# Side-chain preferences of a minibinder against a DUF4873 protein

A site that mixes nonpolar side chains, acidic groups and exposed backbone poses a problem of solvation: a binder gains by covering hydrocarbon, but pays for polar groups that it buries without a partner. Such a site extends over strands, loops and a helix of the target, a DUF4873 domain-containing protein from Nocardiopsaceae.

Target sequence: MSGFDDDEEEYRGEVALTPLGADGEPVAEPVAARCHVAGHFSPLTGDYRWSGRLSASPGVTAAYEDGVRTVLIRTPGGDEGVATLAGPDLWGGHPVSGVGTPPYPVPRIDLGDLLD

The starting design is a 67-residue minibinder with three helices.

Starting sequence: SNYDYSGLSLVDQRKVALYMRRIKALVAENSEDAKLKIYNYLRYFKKHPKFRLAEEEALDYLRREYQ

This is the structural model for those sequences.
């Protein structure tokens, strides 16, 4: 069966990217972009950490040039994550990173099934 | 006690104590977010064989608390 990959904690695909201001409020309309992010659990801090890259997009670069440094990333499944937006790399894409809720589901097992 | 961690380094023994305290706090919080974090600790223990005994202690605790 396809899709059985419990250890894969990532998302690759389309996203809606909402530029945020310094106060965490939206400052512009969402921008469509292509995203690849992956994450892992850090047991010493108890935090989930995730990072990756937005593919080159004039809308994302325009937002960055306007001073946007924080974005809300929403995936088609409805999951959302807040990320720091970095400047463009050599290929025009933008690194992103976040701590806490990622914009994709983390695998979850029913604790009742696990505790049998 | 049923869980003898003396075979681990002192640093790793301290880590296990920290992880168990956090799991207990997450159980008391009893939120959906807390359950996800508990699952993440269990996955971490499963991926790191030196923490197999910590996985067993965590599961034993959870069985008592989630009944």
């Amino acid at each position: 069966m396809s899709g059985f990959d419990d250890d894969e904690e990532e998302y690759r695909g389309e996203v809606a990217l909402t530029p945020l201001g310094a106060d965490g409020e939206p400052v512009a309309e969402p921008v469509a972009a292509r995203c690849h992010v992956a994450g892992h659990f850090s047991p010493l801090t108890g935090d989930y950490r995730w990072s990756g890259r937005l593919s080159a997009s004039p809308g994302v670069t325009a937002a960055y040039e306007d001073g946007v440094r924080t974005v809300l990333i929403r995936t088609p499944g409805g999951d959302e994550g807040v990320a720091t937006l970095a400047g463009p790399d050599l290929w025009g894409g933008h690194p992103v990173s976040g701590v806490g809720t990622p914009p994709y589901p983390v695998p979850r097992i029913d604790l009742g099934d696990l505790l049998d | 006690s049923n869980y003898d961690y003396s075979g681990l380094s002192l640093v790793d023994q301290r880590k296990v104590a920290l992880y168990m305290r956090r799991i207990k706090a997450l159980v008391a919080e009893n939120s959906e977010d807390a359950k996800l974090k508990i699952y993440n600790y269990l996955r971490y223990f499963k991926k790191h064989p030196k923490f197999r005994l910590a996985e067993e202690e965590a599961l034993d605790y959870l069985r008592r608390e989630y009944q």

All structures and binding outcomes described here come from computation rather than measurement. Mutations always refer to the binder, and each variant is built on and compared with the current lead, initially the starting design.

## 1. R22L+K24E

R22L+K24E probably leaves predicted binding about as tight as before. In helix 1, R22 hydrogen-bonds to the backbone of target P43, L44 and T45, whereas leucine only grazes P43. Position 24 has no stable target contact with either side chain. The contacts do not explain why losing the hydrogen bonds is tolerated, and the starting design is retained.

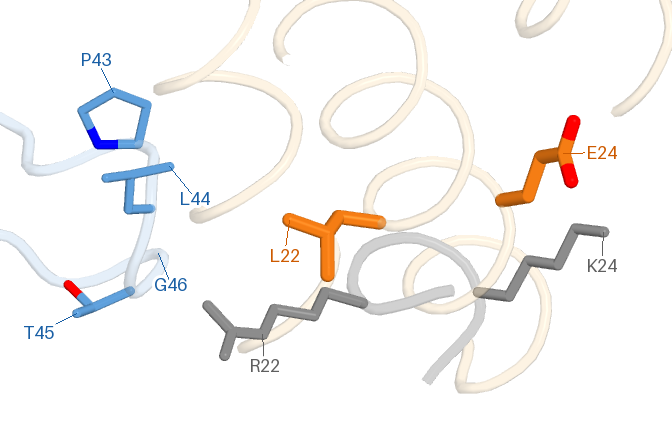
R22L+K24E with target P43, L44, T45 and G46, showing old side chains in gray, new ones in orange and target residues in blue. These views use one predicted model apiece and draw its polar contacts as dashes; the description keeps to bonds found in a majority of the models.

## 2. R63I

The predicted consequence of R63I is preserved binding. R63, in helix 3, hydrogen-bonds to the backbone of target L115, which isoleucine only brushes. The bond may be worth little more than the bonds to water it replaces. The current lead is unchanged.

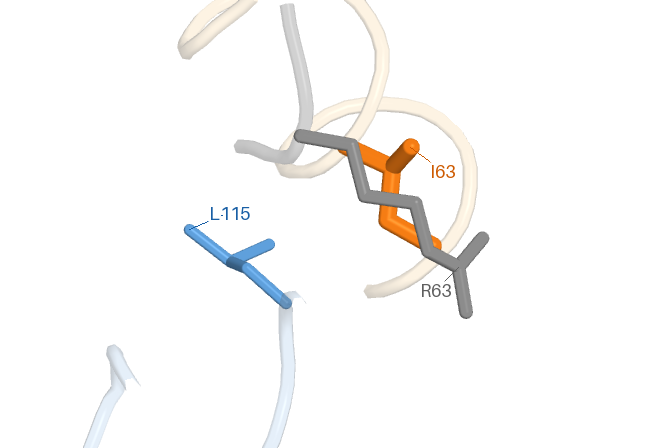
R63I with target L115.

## 3. K37N+Y39V

K37N+Y39V appears to improve modelled binding. In helix 2, K37 scarcely reaches target F41 and G46, while asparagine rests against both and hydrogen-bonds to the G46 backbone. Y39 lies along target loop residues P107, R108 and I109, while valine meets target L111 and L114 instead.

A short amide plausibly suits the exposed backbone, and a compact aliphatic group the leucines, although this variant cannot separate their contributions. Both mutations are carried forward.

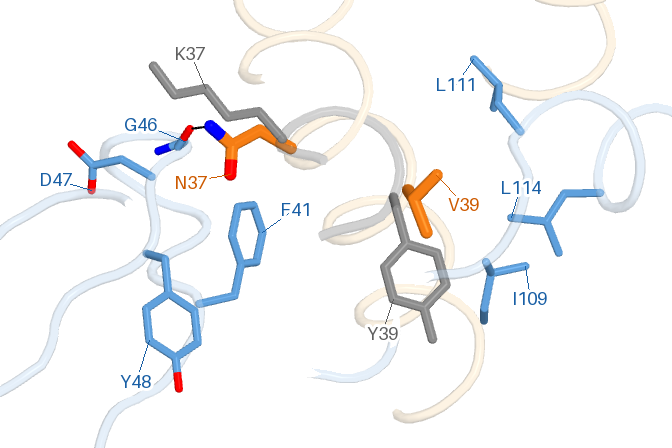
K37N+Y39V with target F41, G46, I109, L111 and L114.

## 4. L36A

The L36A variant is expected to bind more strongly than the current lead. L36, in helix 2, makes glancing contact with target R108, and alanine has no persistent partner, so the contacts do not explain the gain. Alanine's high helix propensity may contribute. This variant becomes the current lead.

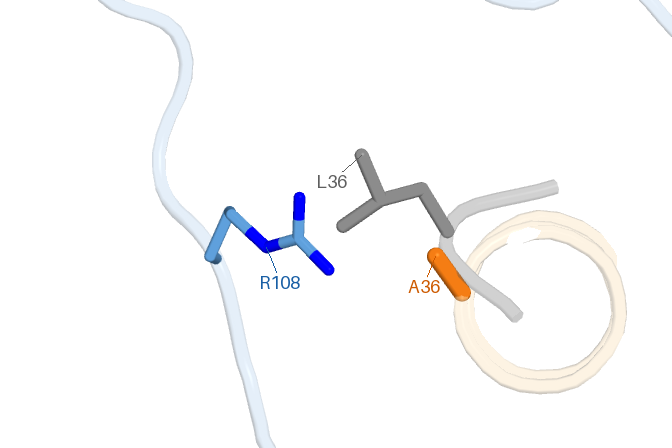
L36A with target R108.

## 5. K15H

In the model, K15H probably leaves the binder holding the target just as tightly. Lysine and histidine both lean on target L44 from helix 1, suggesting that this contact does not depend closely on side-chain shape. K15 is retained.

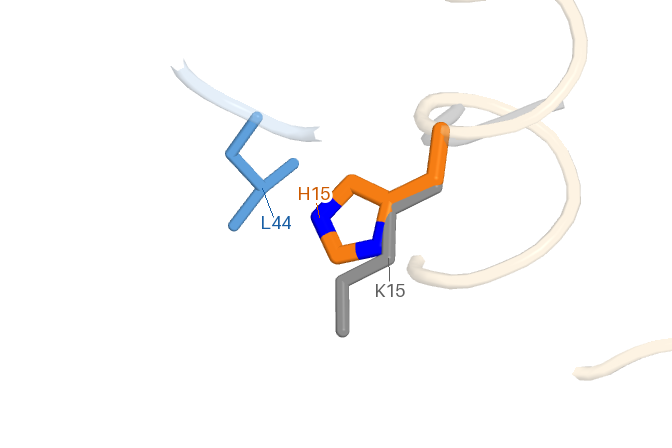
K15H with target L44.

## 6. N40Y+Y44W

The computed consequence of N40Y+Y44W is weakened binding. In helix 2, tyrosine at 40 keeps the contact with target F41 and adds target Y48 and V106. Tryptophan at 44 keeps target P43 and adds F41, while binder V39 loses target I109. Two enlarged side chains may crowd the same phenylalanine and disturb the seating of the helix. Neither is kept.

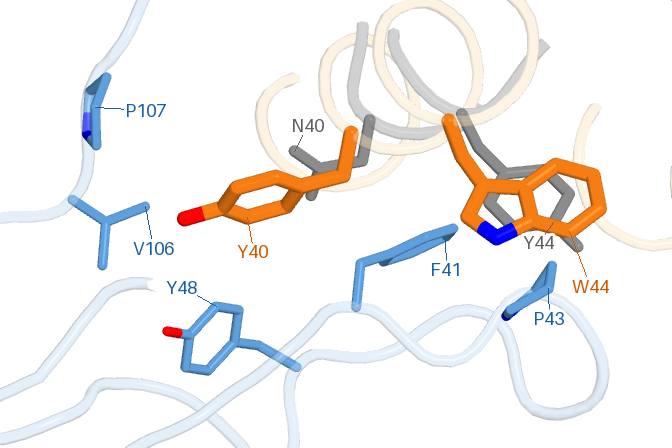
N40Y+Y44W with target F41, P43, Y48 and V106.

## 7. Y41V

Y41V appears to impair predicted binding severely. Binder Y41, in helix 2, lies against target F41 and P43 and hydrogen-bonds to the P43 backbone. The valine variant cannot be placed reliably on the target, so its contacts are unknown. A small branched side chain presumably replaces neither the ring's surface nor the hydroxyl's reach. Y41 stays.

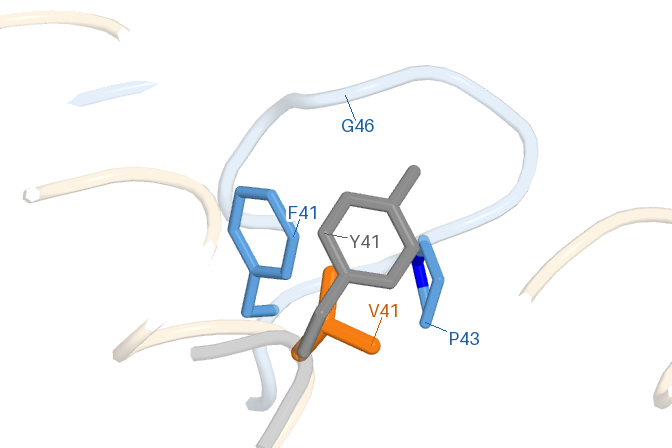
Y41V with target F41, P43 and G46.

## 8. R22N+N40G

The R22N+N40G variant is predicted to bind more strongly than the current lead. Asparagine at 22 gives up arginine's hydrogen bonds to the backbone of target P43 and L44, and glycine at 40 retains only a trace of the contact with target F41. Meanwhile, binder N37 gains contact with target D47, and binder R43 with target P107.

Removing bulk may let helix 2 settle more favorably, though neither mutation can be credited alone. Both enter the current lead.

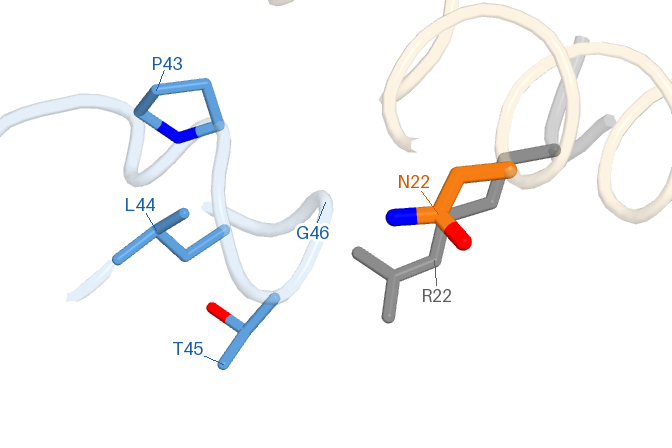
R22N with target P43, L44, T45 and G46.

## 9. N37K+V39Y

N37K+V39Y probably leaves the modelled complex much less tightly bound. Restoring lysine removes the hydrogen bond to target G46 and the contact with target D47. Restoring tyrosine exchanges target L114 for R108 while keeping L111, and binder I38 loses its own contact with that leucine. The result agrees with variant 3, and the current lead stands.

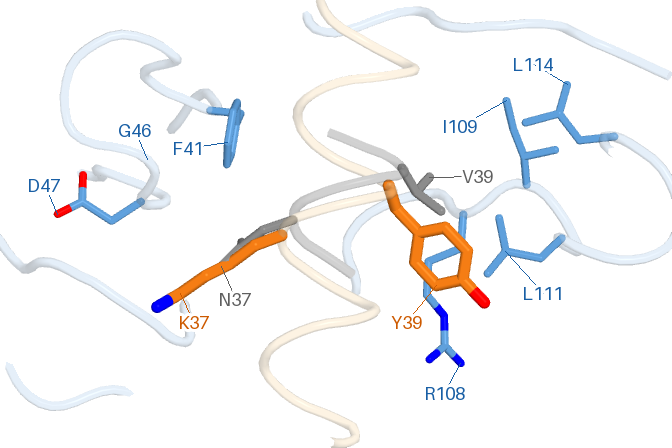
N37K+V39Y with target G46, D47, R108, L111 and L114.

## 10. Y41R+L59F

The expected consequence of Y41R+L59F is greatly weakened binding. Arginine at 41 still touches target F41 but loses P43, G46 and the backbone hydrogen bond, and binder N37 no longer nestles against target G46 and D47. In helix 3, phenylalanine at 59 firms up marginal contacts with target L114 and L115. Variant 7 makes the missing tyrosine the likelier cause, although L59F is not tested alone. The pair is dropped.

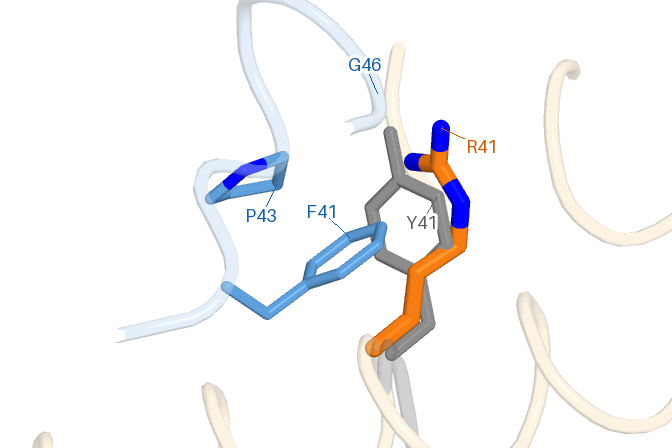
Y41R with target F41, P43 and G46.

## 11. Y44R+K47R

Y44R+K47R appears to impair computed binding. These helix 2 arginines form salt bridges, R44 with target D5 and R47 with target D7, where K47 only skims target E9. However, position 44 loses target F41, and binder R43 loses both its salt bridge to target E9 and its contact with P107. The new ion pairs, competing with water, may not repay what they displace. Neither mutation is adopted.

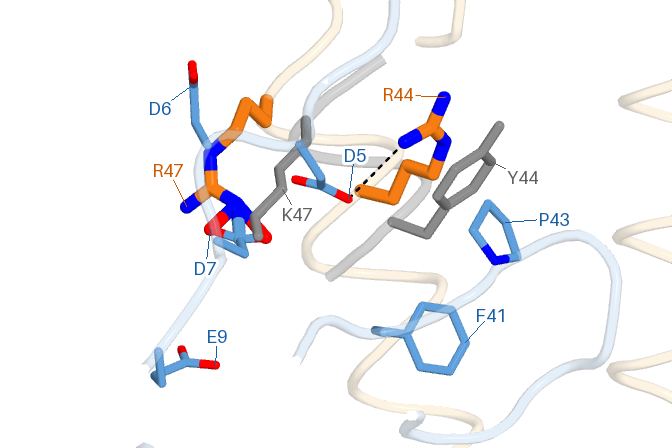
Y44R+K47R with target D5, D7, E9, F41 and P43.

## 12. Y44W

The Y44W variant is expected to bind on par with the current lead. Either aromatic ring covers target F41 and P43, and tyrosine is retained. This tolerance points toward N40Y as the liability in variant 6, with the caveat that tryptophan here has glycine at 40 as its neighbor.

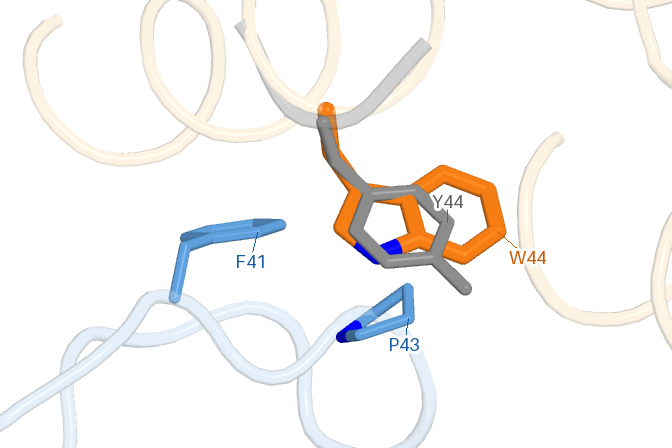
Y44W with target F41 and P43.

## 13. K35R+R43K

K35R+R43K probably leaves predicted affinity about where it is. In helix 2, either residue at 35 rests on target L111, presumably through its methylene groups. Lysine at 43 keeps target I109 but loses P107 and the salt bridge to E9. That bridge therefore seems dispensable, and its loss alone is unlikely to explain variant 11. The current lead is kept.

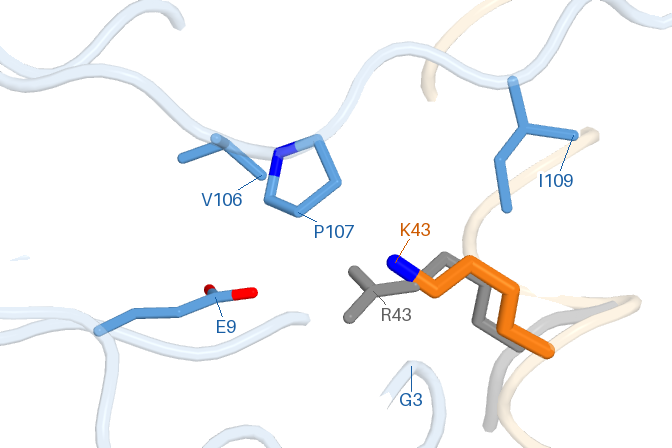
R43K with target E9, P107 and I109.

## 14. N37M

The modelled consequence of N37M is sharply weakened binding. Methionine still touches target G46, but loses the backbone hydrogen bond and the contact with target D47. Binder R43 also parts from target I109. A nonpolar chain here may shield the backbone from water without offering a replacement partner. N37 is retained.

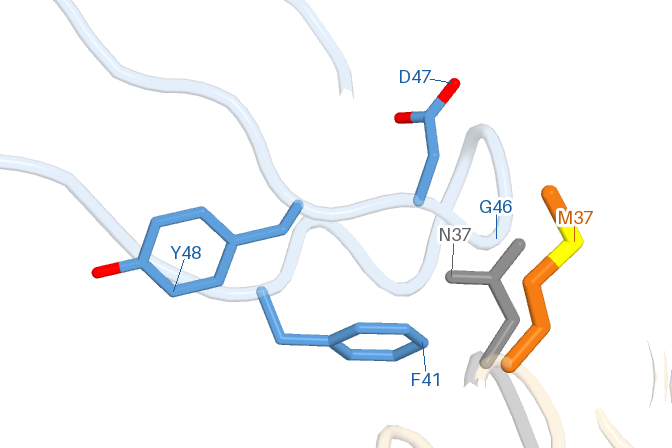
N37M with target F41, G46, D47 and Y48.

## 15. N37K

N37K appears to impair binding in the prediction. Lysine only grazes target F41 and G46, lacking asparagine's hydrogen bond and its contact with target D47, so a positive charge seems a poor substitute even near an aspartate. The loss is smaller than in variant 9, built on the same current lead, which suggests that V39Y carries its own cost there. The mutation is discarded.

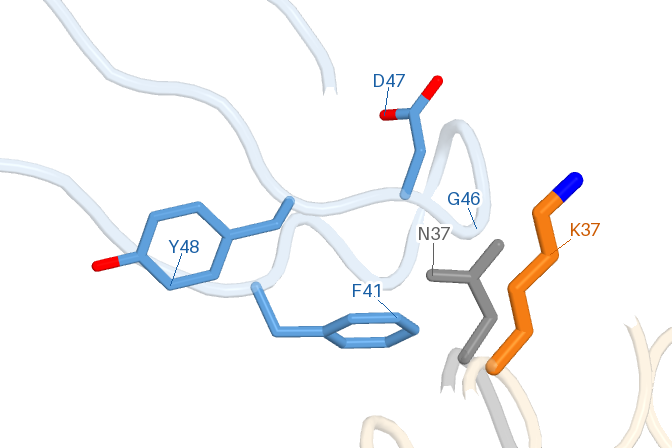
N37K with target F41, G46, D47 and Y48.

## 16. Y19R+L59R

The Y19R+L59R variant is predicted to bind far more weakly than the current lead. In helix 1, position 19 keeps its contact with target P43. Arginine at 59 replaces leucine's marginal contacts with a hydrogen bond to the target L114 backbone and packing against L115. However, binder Y66 loses target L115, and binder L18 loses target L44. Added charge may disrupt these nonpolar patches or the binder's own packing, but the two effects are not separated. Neither mutation is kept.

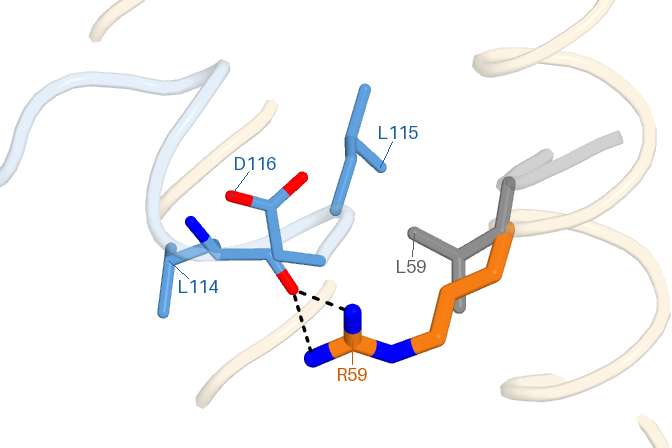
L59R with target L114, L115 and D116.

## 17. N37R+Y44K

N37R+Y44K probably leaves computed binding much weaker. Arginine at 37 preserves a hydrogen bond to the target G46 backbone but loses the close fit against G46 and D47. Lysine at 44 keeps target P43 and trades ring packing on target F41 for a hydrogen bond to its backbone and a salt bridge to target D7. Polar links from long, flexible chains seem not to compensate for the lost packing, and the current lead stands.

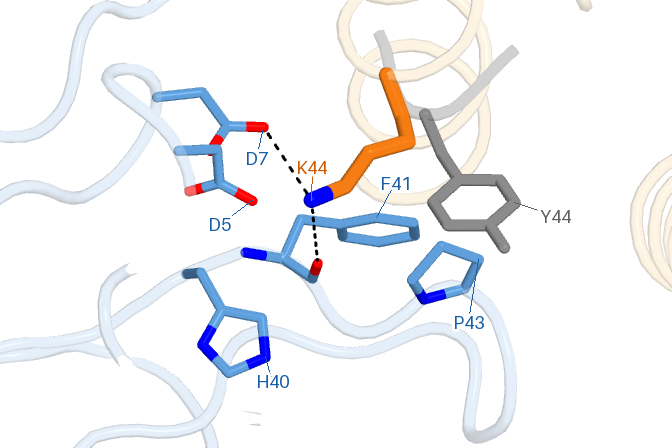
Y44K with target D7, F41 and P43.

## What the predictions favor

The best design overall is variant 8, which carries R22N+L36A+K37N+Y39V+N40G. It is predicted to bind far better than the starting design, with a confidently modelled interface.

Final sequence: SNYDYSGLSLVDQRKVALYMRNIKALVAENSEDAKANIVGYLRYFKKHPKFRLAEEEALDYLRREYQ

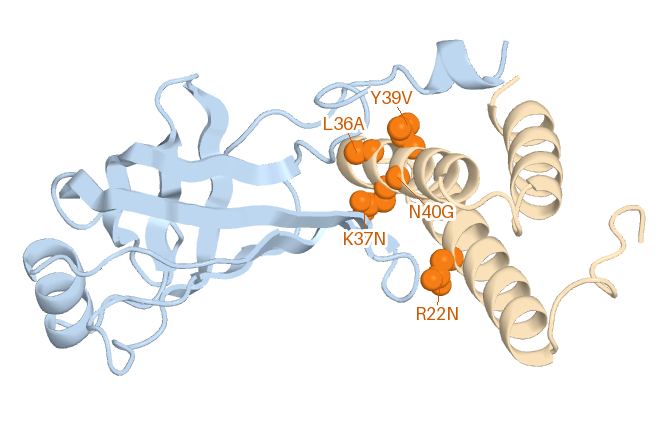
The final complex, with the target in pale blue, the binder in pale orange and side chains that differ from the start as orange spheres.

Helix 2 carries most of the interface. The predictions most clearly favor tyrosine at binder position 41 and asparagine at 37, each combining close packing with a hydrogen bond to the target backbone, at P43 and G46 respectively. They also favor a compact nonpolar residue at 39, against target L111 and L114, and alanine over leucine at 36. Either tyrosine or tryptophan serves at 44, while glycine at 40 and asparagine at 22 are supported as a pair.

Around this center, binder L18 and Y19 cover target L44 and P43, and binder I38, L42, L62 and Y66 meet the leucines of the target helix. Binder positions 15, 35, 43 and 63 tolerate the substitutions tried.

The predictions disfavor losing the tyrosine at 41 or placing long side chains at 37. On the less direct evidence of paired mutations, they also disfavor bulky rings at 39 and 40, positive charge at 44, and arginines at 19 and 59 together. Overall, they favor a close fit to the target's backbone and nonpolar surfaces over additional salt bridges.